# Reviewing a nanobody against the sulfurtransferase SufU

A lone arginine sits on a loop of the zinc-dependent sulfurtransferase SufU, at a site otherwise rich in glutamate and aspartate. The binder reviewed here is a nanobody (VHH) modelled against that site. All structures and changes in binding come from computation, and none has been measured.

Target sequence: MDLSDIYTELIMEHNSSSRNKRHIDRPNMVLKGRNPSCGDEIEIELKVEDNVVKDAAFTGVGCAISQASTSMMIDLIKEKPVSEVEDLINTFLGMIKREITDDEKLEVLDEAAALKNISNMPARVKCAVLSWHTLDDGLKDKE

Starting nanobody: EVQLVESGGGVVQPGGSLRLSCVASRIKSRLGSMAWYRQTPGNQRDWLATIRGDGSAYYADSVKGRFTVSRDNAKNTVYLQMNSLRPEDTALYYCRDLVRGYWGQGTLVTVSS

This is the structural model for those sequences.
Amino acid sequence: MDLSDIYTELIMEHNSSSRNKRHIDRPNMVLKGRNPSCGDEIEIELKVEDNVVKDAAFTGVGCAISQASTSMMIDLIKEKPVSEVEDLINTFLGMIKREITDDEKLEVLDEAAALKNISNMPARVKCAVLSWHTLDDGLKDKE
Amino acid sequence: EVQLVESGGGVVQPGGSLRLSCVASRIKSRLGSMAWYRQTPGNQRDWLATIRGDGSAYYADSVKGRFTVSRDNAKNTVYLQMNSLRPEDTALYYCRDLVRGYWGQGTLVTVSS
């Protein structure tokens, strides 16, 4: 697995695309996340119906890593039950903490698995996890 | 380890069509997101299209409207339908497993009269 090449390419693709950086129609959850250390500010809009994430998108400002990680998260959670989204968040955060290292367990993260080795870059970790923590906190508050 | 094999490349005249296939083997679980790239000599590989496990697809502007990516999950196969081919589409075409980072070996497409 050559993570350096796929990491760079996925960051560039997600930052050049506007497919997930938008407003959605009639969101029923709006979640704000802020990383004061580097000035990242994101807003995640969700439409959750019958415990399924029907649509999701984000807006805001931040570094390339926070923007791409948020875009990958949006791709992953759409059309998923909230319980599955919670499992995906735990898997991603476990990957970043190096608590989950089994590549087969990480396959559920799809493109976001490319961020596995960001744990070697402590200064970038907060950027990568901002949106995932923002979503986690928001879903727990709605329980 | 996942093994990816592309096929369907060949020589075609401008305006013609080709369908490329990418077959994945040695899969322990499901295929996730897959992508197509192409490369000309002396240049970096260019991203063309991505298809997610659910069939949703995204395209580079240079190929949108001419190329279509699709998948058959029962066969662990991804396809690239290339229409209205131009000489500048001449390249080595690769598929890539975006979950695990593996590349196929490539299939050559030549568009010339």

Numbering is sequential along each chain and follows no antibody scheme. Each round applies one or more swaps to the reference, meaning the best design up to that point.

## Round 1: p.Lys28Gly

Introducing p.Lys28Gly into the binder decreases its predicted affinity for the target. In CDR1, Lys28 lies against the target's Glu104 and forms a salt bridge with it, whereas glycine holds no lasting contact. Losing that charge pair is the likely cost, though glycine may also loosen the loop. The starting design remains the reference.

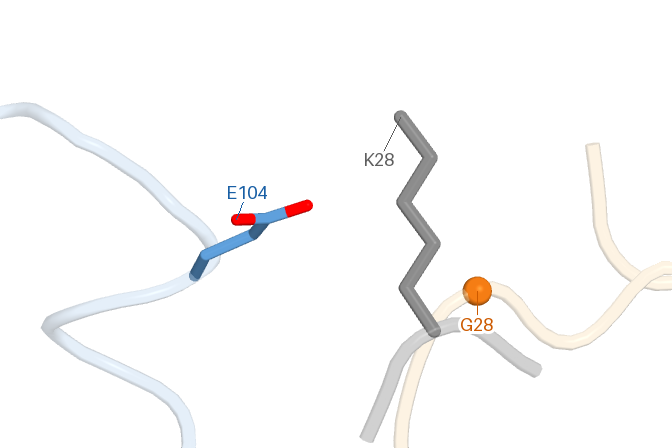
The p.Lys28Gly swap near the target's Glu104, with the old side chain in gray, the new one in orange and target residues in blue. Each close-up shows one of several predicted models, with close polar atoms joined by dashes; the discussion ignores those that don't recur across predictions.

## Round 2: p.Leu98Arg

The next swap is p.Leu98Arg, and predicted binding improves. Leu98, in CDR3, rests on the target's Ile6 and Glu111. Arginine still lies along Glu111 and forms salt bridges with Glu9, Glu13 and Glu111. A long, positive side chain appears to suit this cluster of helical glutamates.

The gain comes even though the binder's Arg52 loses its salt bridge to the target's Asp110, and the binder's Val99 leaves the target's Glu107. This design becomes the reference.

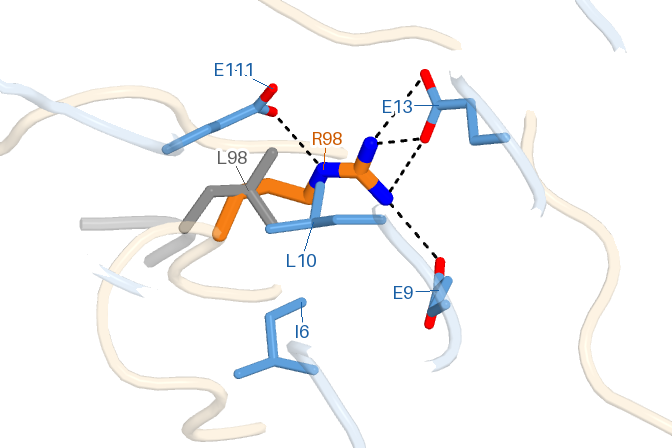
The p.Leu98Arg swap with the target's Ile6, Glu9, Leu10, Glu13 and Glu111.

## Round 3: p.Lys28Gly, p.Ser33Arg and p.Arg100Ala

Here is what p.Lys28Gly, p.Ser33Arg and p.Arg100Ala do together: they lower predicted affinity sharply. Gly28 gives up contact with the target's Glu104, and Ala100, in CDR3, gives up the salt bridge to Glu107. In CDR1, Ser33 hydrogen-bonds to the target's Asp110, while Arg33 forms salt bridges with Asp110 and Glu111.

The binder also shifts, bringing its Trp47 against the target's Glu13, Ser16 and Ser17 and taking its Arg52 off Asp75. No single swap can be blamed, but the new salt bridges do not rescue the set, which is dropped.

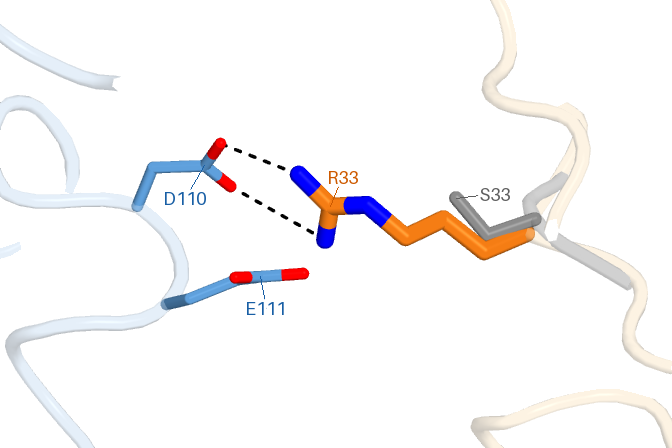
The p.Ser33Arg swap with the target's Asp110 and Glu111, the old binder laid onto the new pose.

## Round 4: p.Tyr58Val

With p.Tyr58Val in place, the target is predicted to be engaged less well than by the reference. The CDR2 tyrosine lies against the target's Arg19, which the shorter valine only grazes. The binder's Arg52 also loses its hydrogen bond to the target's Asp75 backbone and ends up near the like-charged Arg19. Poorer cover of Arg19 may contribute, and tyrosine stays.

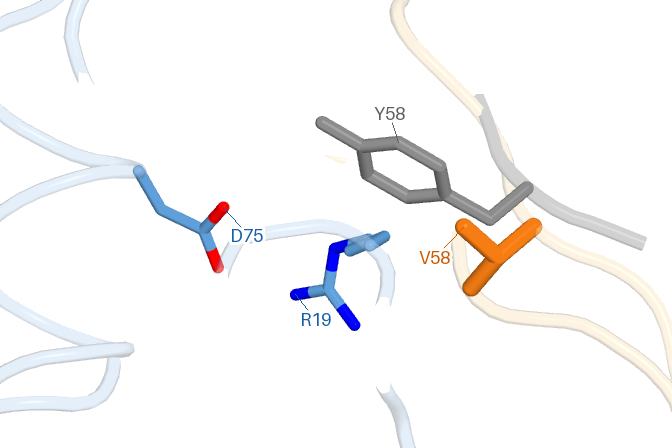
The p.Tyr58Val swap with the target's Arg19 and Asp75.

## Round 5: p.Gly32Asp

The p.Gly32Asp swap is expected to weaken the complex greatly. Gly32, in CDR1, only brushes the target's Asp110. With aspartate, the model finds no reliable placement for the binder, so new contacts cannot be read. Repulsion from Asp110 is plausible, as is a need for glycine's small size or backbone freedom. Glycine is kept.

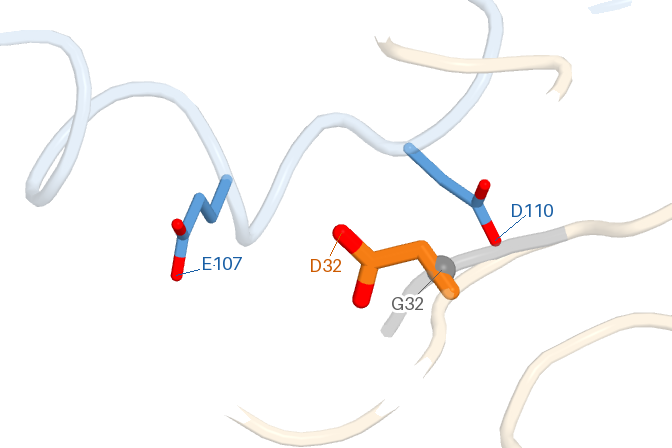
The p.Gly32Asp swap with the target's Glu107 and Asp110.

## Round 6: p.Arg98Phe

Introducing p.Arg98Phe lowers the binder's predicted affinity. Phenylalanine finds company in the target's Ile6, Leu10, Glu111 and Ala114, but cannot keep arginine's salt bridges to Glu9, Glu13 and Glu111. The binder moves, and its framework Tyr37 loses a hydrogen bond to the target's Glu9. As with leucine, nonpolar contact seems worth less here than charge pairing, so Arg98 stays.

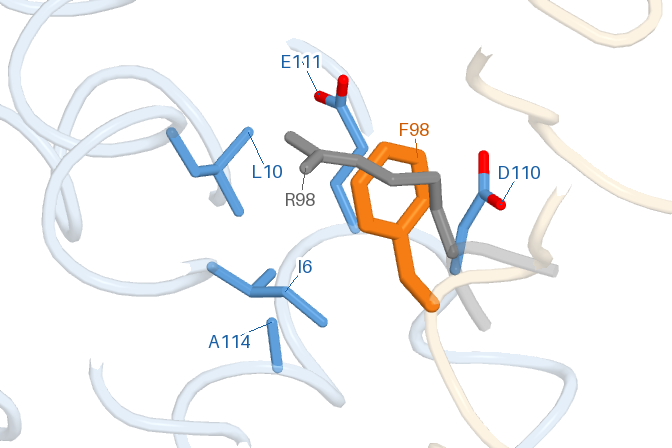
The p.Arg98Phe swap with the target's Ile6, Leu10, Asp110, Glu111 and Ala114, the old binder laid onto the new pose.

## Round 7: p.Ser33Asn

This round concerns p.Ser33Asn, and predicted binding worsens greatly. Asparagine keeps the backbone hydrogen bond to the target's Asp110, but its side chain bonds to Glu111 in place of Asp110. Elsewhere, the binder's Arg98 no longer lies along Glu111, and its Arg52 loses the bond to the target's Asp75 backbone.

These modest changes do not fully explain so large a loss. The position may have little room for anything bigger than serine, which is retained.

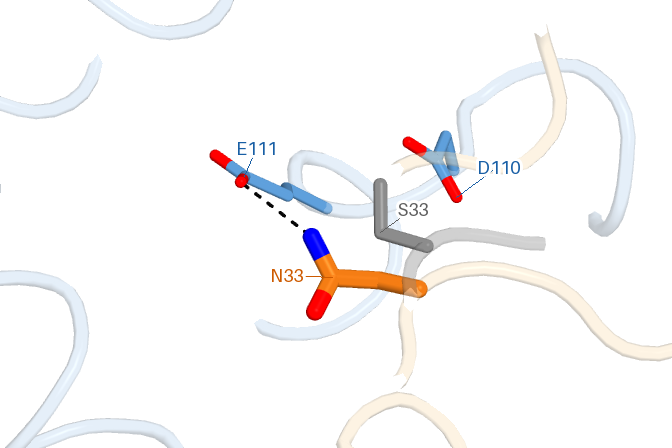
The p.Ser33Asn swap with the target's Asp110 and Glu111.

## Round 8: p.Gly53Leu

Here is the effect of p.Gly53Leu: it keeps predicted affinity about the same. Like the glycine it replaces in CDR2, leucine makes only glancing contact with the target's Asp110. The position apparently has room for a side chain, but this nonpolar one finds no useful partner. The reference is unchanged.

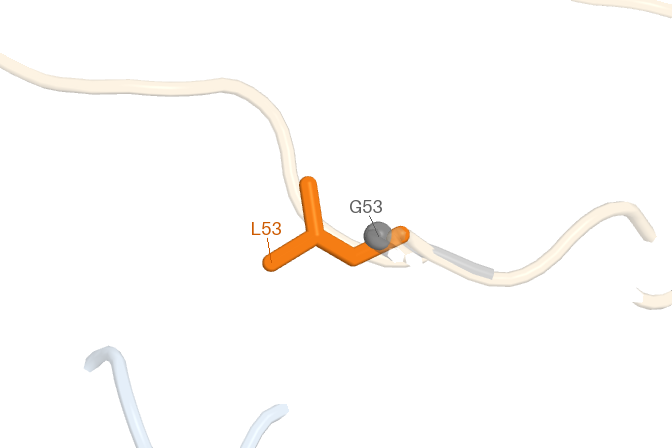
The p.Gly53Leu swap, with no target residue close enough to be drawn.

## Round 9: p.Arg98Glu

With p.Arg98Glu in place, predicted engagement of the target is far poorer than for the reference. The swap puts a negative charge where arginine pairs with the target's Glu9, Glu13 and Glu111, and no trustworthy pose emerges. Repulsion would explain why glutamate fares worse than the neutral phenylalanine. Arginine remains.

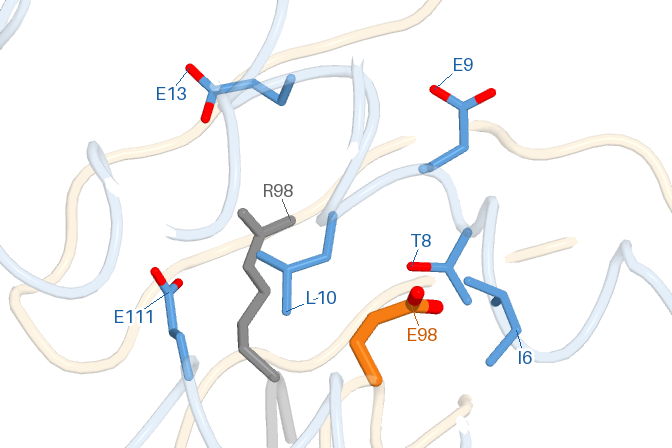
The p.Arg98Glu swap with the target's Ile6, Thr8, Glu9, Leu10, Glu13 and Glu111.

## Round 10: p.Tyr102His

The p.Tyr102His swap is expected to leave the complex essentially unchanged. Neither residue at this CDR3 position keeps a steady hold on the target, which probably explains the tolerance. A backbone hydrogen bond appears between the binder's Gly53 and the target's Asp110, without evident benefit. The swap is not carried forward.

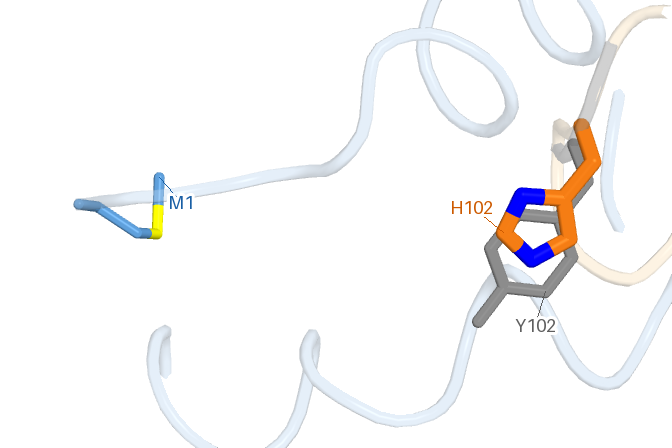
The p.Tyr102His swap with the target's Met1.

## Round 11: p.Arg100Met

Introducing p.Arg100Met leaves predicted affinity roughly where it was. Arg100 lies against the target's Glu107 and forms a salt bridge with it, while methionine has no persistent contact. That bridge seems to add little, perhaps because water competes well for both charges. With nothing gained, the reference keeps Arg100.

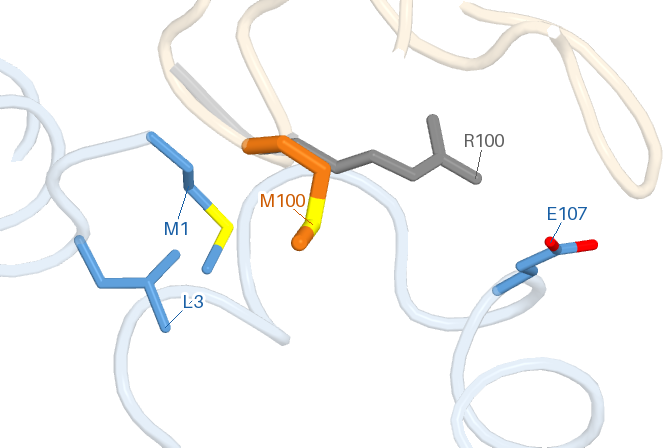
The p.Arg100Met swap with the target's Met1, Leu3 and Glu107.

## Round 12: p.Arg52Glu

Next comes p.Arg52Glu, and predicted binding deteriorates severely. Arg52, in CDR2, rests on the target's Asp75 and hydrogen-bonds to its backbone, though it also sits near the like-charged Lys80. The glutamate variant cannot be placed with confidence. An acid beside Asp75 is probably unwelcome, but this does not show that a positive charge is needed. The swap is set aside.

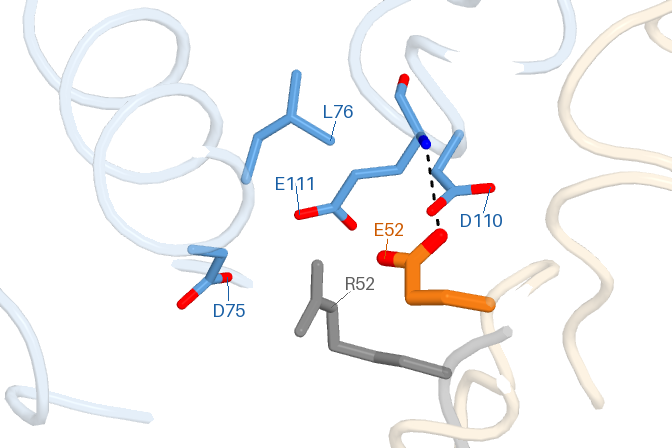
The p.Arg52Glu swap with the target's Asp75, Leu76, Asp110 and Glu111.

## Round 13: p.Gly32Lys, p.Arg52His and p.Arg96Trp

Here is what p.Gly32Lys, p.Arg52His and p.Arg96Trp do as a set: they cut predicted affinity steeply. The swaps add a long side chain near the target's Asp110, replace the arginine lying on Asp75, and remove a CDR3 arginine that touches Ile6 and pairs with Glu9. The resulting pose is too uncertain to interpret, and the loss cannot be divided among them. None is kept.

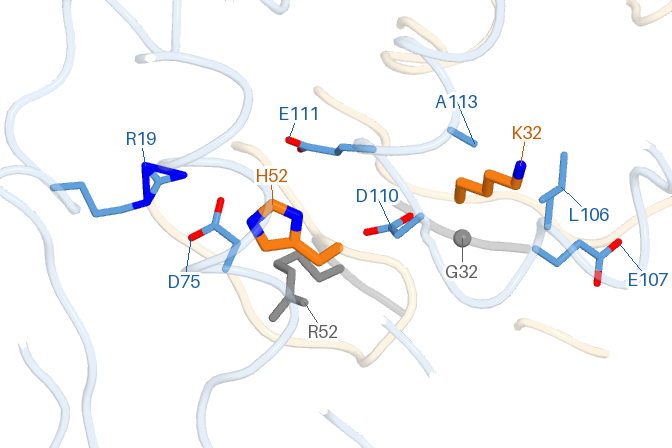
The p.Arg52His and p.Gly32Lys swaps with target residues including Arg19, Asp75, Glu107, Asp110 and Glu111.

## Round 14: p.Tyr58Arg

With p.Tyr58Arg in place, the modelled binder engages the target less well than the reference does. Arginine trades tyrosine's contact with the target's Arg19 for a salt bridge to Glu13. The binder's Ser33 also switches a hydrogen bond from the target's Asp110 to Glu111. Valine and arginine both give up close contact with Arg19, which suggests that covering it matters more than the added bridge. Tyr58 stays.

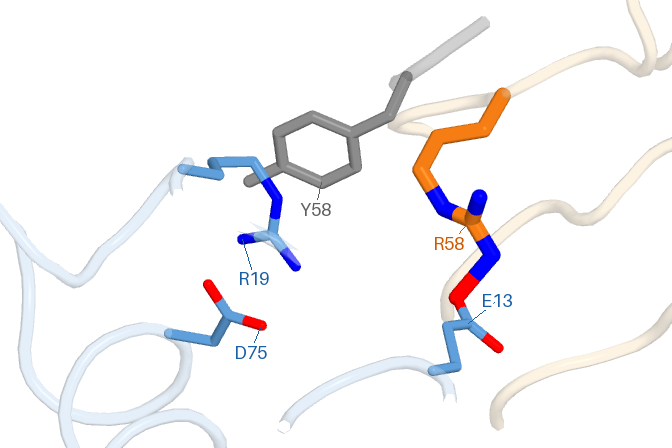
The p.Tyr58Arg swap with the target's Glu13, Arg19 and Asp75.

## Round 15: p.Gly53Arg

The p.Gly53Arg swap is expected to strengthen the complex. Where glycine only skims the target's Asp110, arginine lies across Glu107, Val108 and Asp110, with a backbone hydrogen bond to Asp110. Since leucine brought no gain, arginine's reach and its attraction to this acidic patch probably matter, although it forms no salt bridge.

The binder's Arg100 loses its bridge to the target's Glu107, and its Arg52 loses the Asp75 backbone bond and now sits near Arg19. This design becomes the reference.

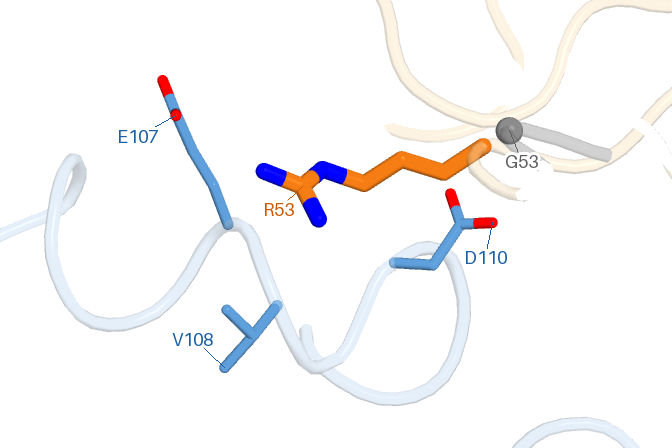
The p.Gly53Arg swap with the target's Glu107, Val108 and Asp110.

## Round 16: p.Arg52Met

Introducing p.Arg52Met increases predicted affinity. In the reference, Arg52 forms a salt bridge with the target's Asp75 but lies close to the positive Arg19. Methionine settles against Asp75 and Leu76, plausibly preserving the fit while relieving that repulsion. Unlike glutamate, it brings no negative charge to Asp75.

The binder's Tyr37 also moves its hydrogen bond from the target's Glu9 to Glu13, and its Ser33 moves one from Asp110 to Glu111. Met52 joins the reference.

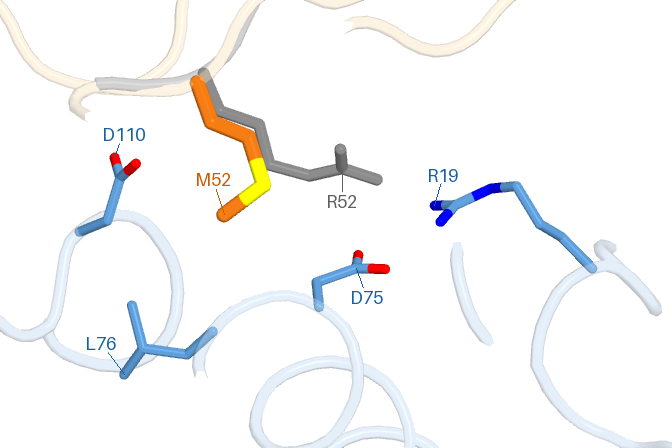
The p.Arg52Met swap with the target's Arg19, Asp75, Leu76 and Asp110.

## Round 17: p.Ser29Gly, p.Ser56Arg and p.Tyr58Ile

This round combines p.Ser29Gly, p.Ser56Arg and p.Tyr58Ile, and predicted binding improves. In CDR1, Gly29 gives up serine's hydrogen bond to the target's Glu107, though the binder's Arg30 gains a backbone bond to it. In CDR2, Ser56 has no steady partner, whereas Arg56 lies along the target's Lys78 and Glu79 and hydrogen-bonds to the backbones of Asp75 and Lys78, despite the nearby positive Lys80.

Ile58 loses tyrosine's contact with the target's Asp75 but stays against Arg19, and the binder's Met52 leaves the target's Leu76. The Arg56 contacts are a tempting explanation, but no variant isolates them. All three swaps enter the reference.

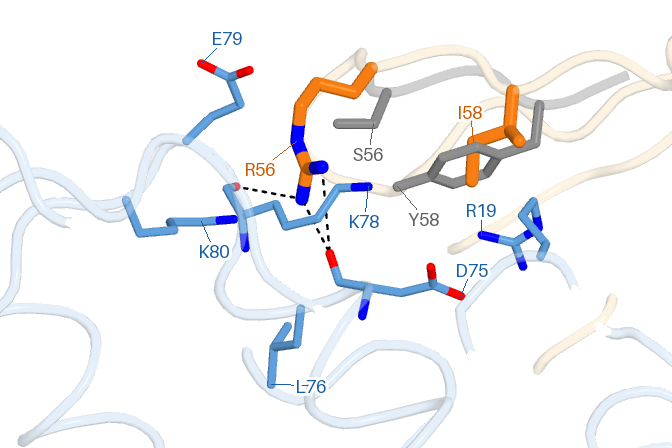
The p.Ser56Arg and p.Tyr58Ile swaps with the target's Arg19, Asp75, Leu76, Lys78, Glu79 and Lys80.

## Round 18: p.Asp54Trp, p.Asp97Phe and p.Gly101His

Here is the joint effect of p.Asp54Trp, p.Asp97Phe and p.Gly101His: predicted affinity falls a long way. Asp54, in CDR2, forms a salt bridge with the target's Lys80, while Asp97 and Gly101, in CDR3, have no stable target contact. With the three bulkier residues, the model settles on no dependable pose. The lost bridge or a reshaped CDR3 could be responsible, and the set is discarded.

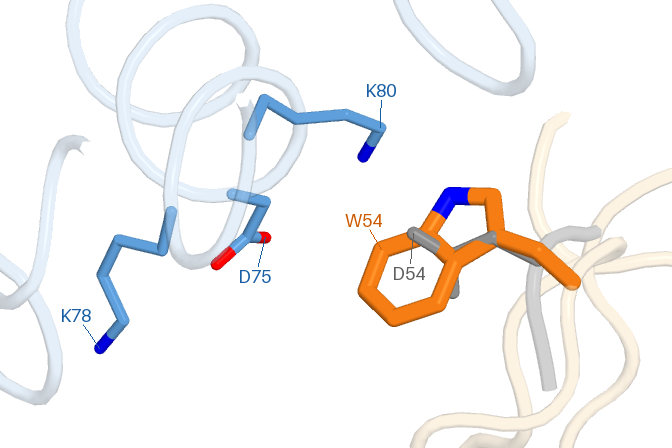
The p.Asp54Trp swap with the target's Asp75, Lys78 and Lys80, the variant laid onto the earlier design's pose.

## The resulting design

The best design overall comes from round 17 and carries p.Ser29Gly, p.Arg52Met, p.Gly53Arg, p.Ser56Arg, p.Tyr58Ile and p.Leu98Arg. It is predicted to bind far better than the starting nanobody, with a confidently modelled interface.

Final sequence: EVQLVESGGGVVQPGGSLRLSCVASRIKGRLGSMAWYRQTPGNQRDWLATIMRDGRAIYADSVKGRFTVSRDNAKNTVYLQMNSLRPEDTALYYCRDRVRGYWGQGTLVTVSS

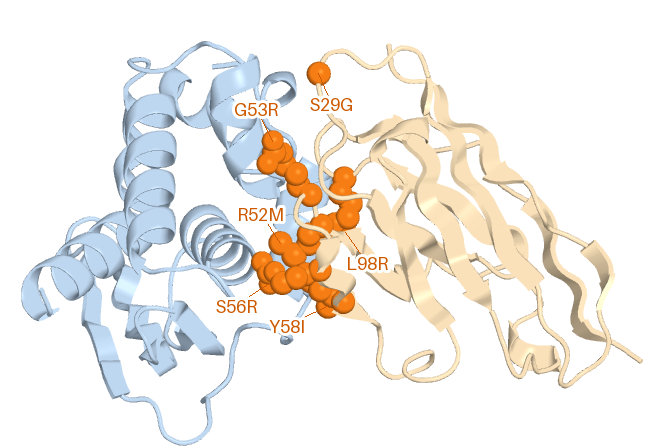
The whole final complex, with the target in pale blue, the binder in pale orange and the side chains that differ from the start as orange spheres.

## What SufU wants from a binder

The predictions favor long, positive side chains at the target's acidic patches. The clearest cases are the binder's Arg98, among the helical glutamates, and Arg53, across Glu107, Val108 and Asp110. The binder's Arg96 also pairs with the target's Glu9 and Glu13, and its Arg56 reaches the Lys78 loop, though neither is tested alone.

Near the target's Arg19, the predictions favor neutral side chains with enough reach: methionine at binder position 52, against Asp75, and tyrosine or isoleucine at 58, the latter seen only in combination. The binder's small Gly32 and Ser33, beside the target's Asp110, are best preserved. Keeping the binder's Lys28, which starts out paired with Glu104, and Asp54, paired with Lys80, is also prudent. Positions 100 and 102 appear more forgiving.

The predictions argue against acids at binder positions 32, 52 and 98, larger residues at 33, and valine or arginine at 58. They also caution against judging a swap by salt bridges alone, since one can be gained in a poorer design and lost in a better one.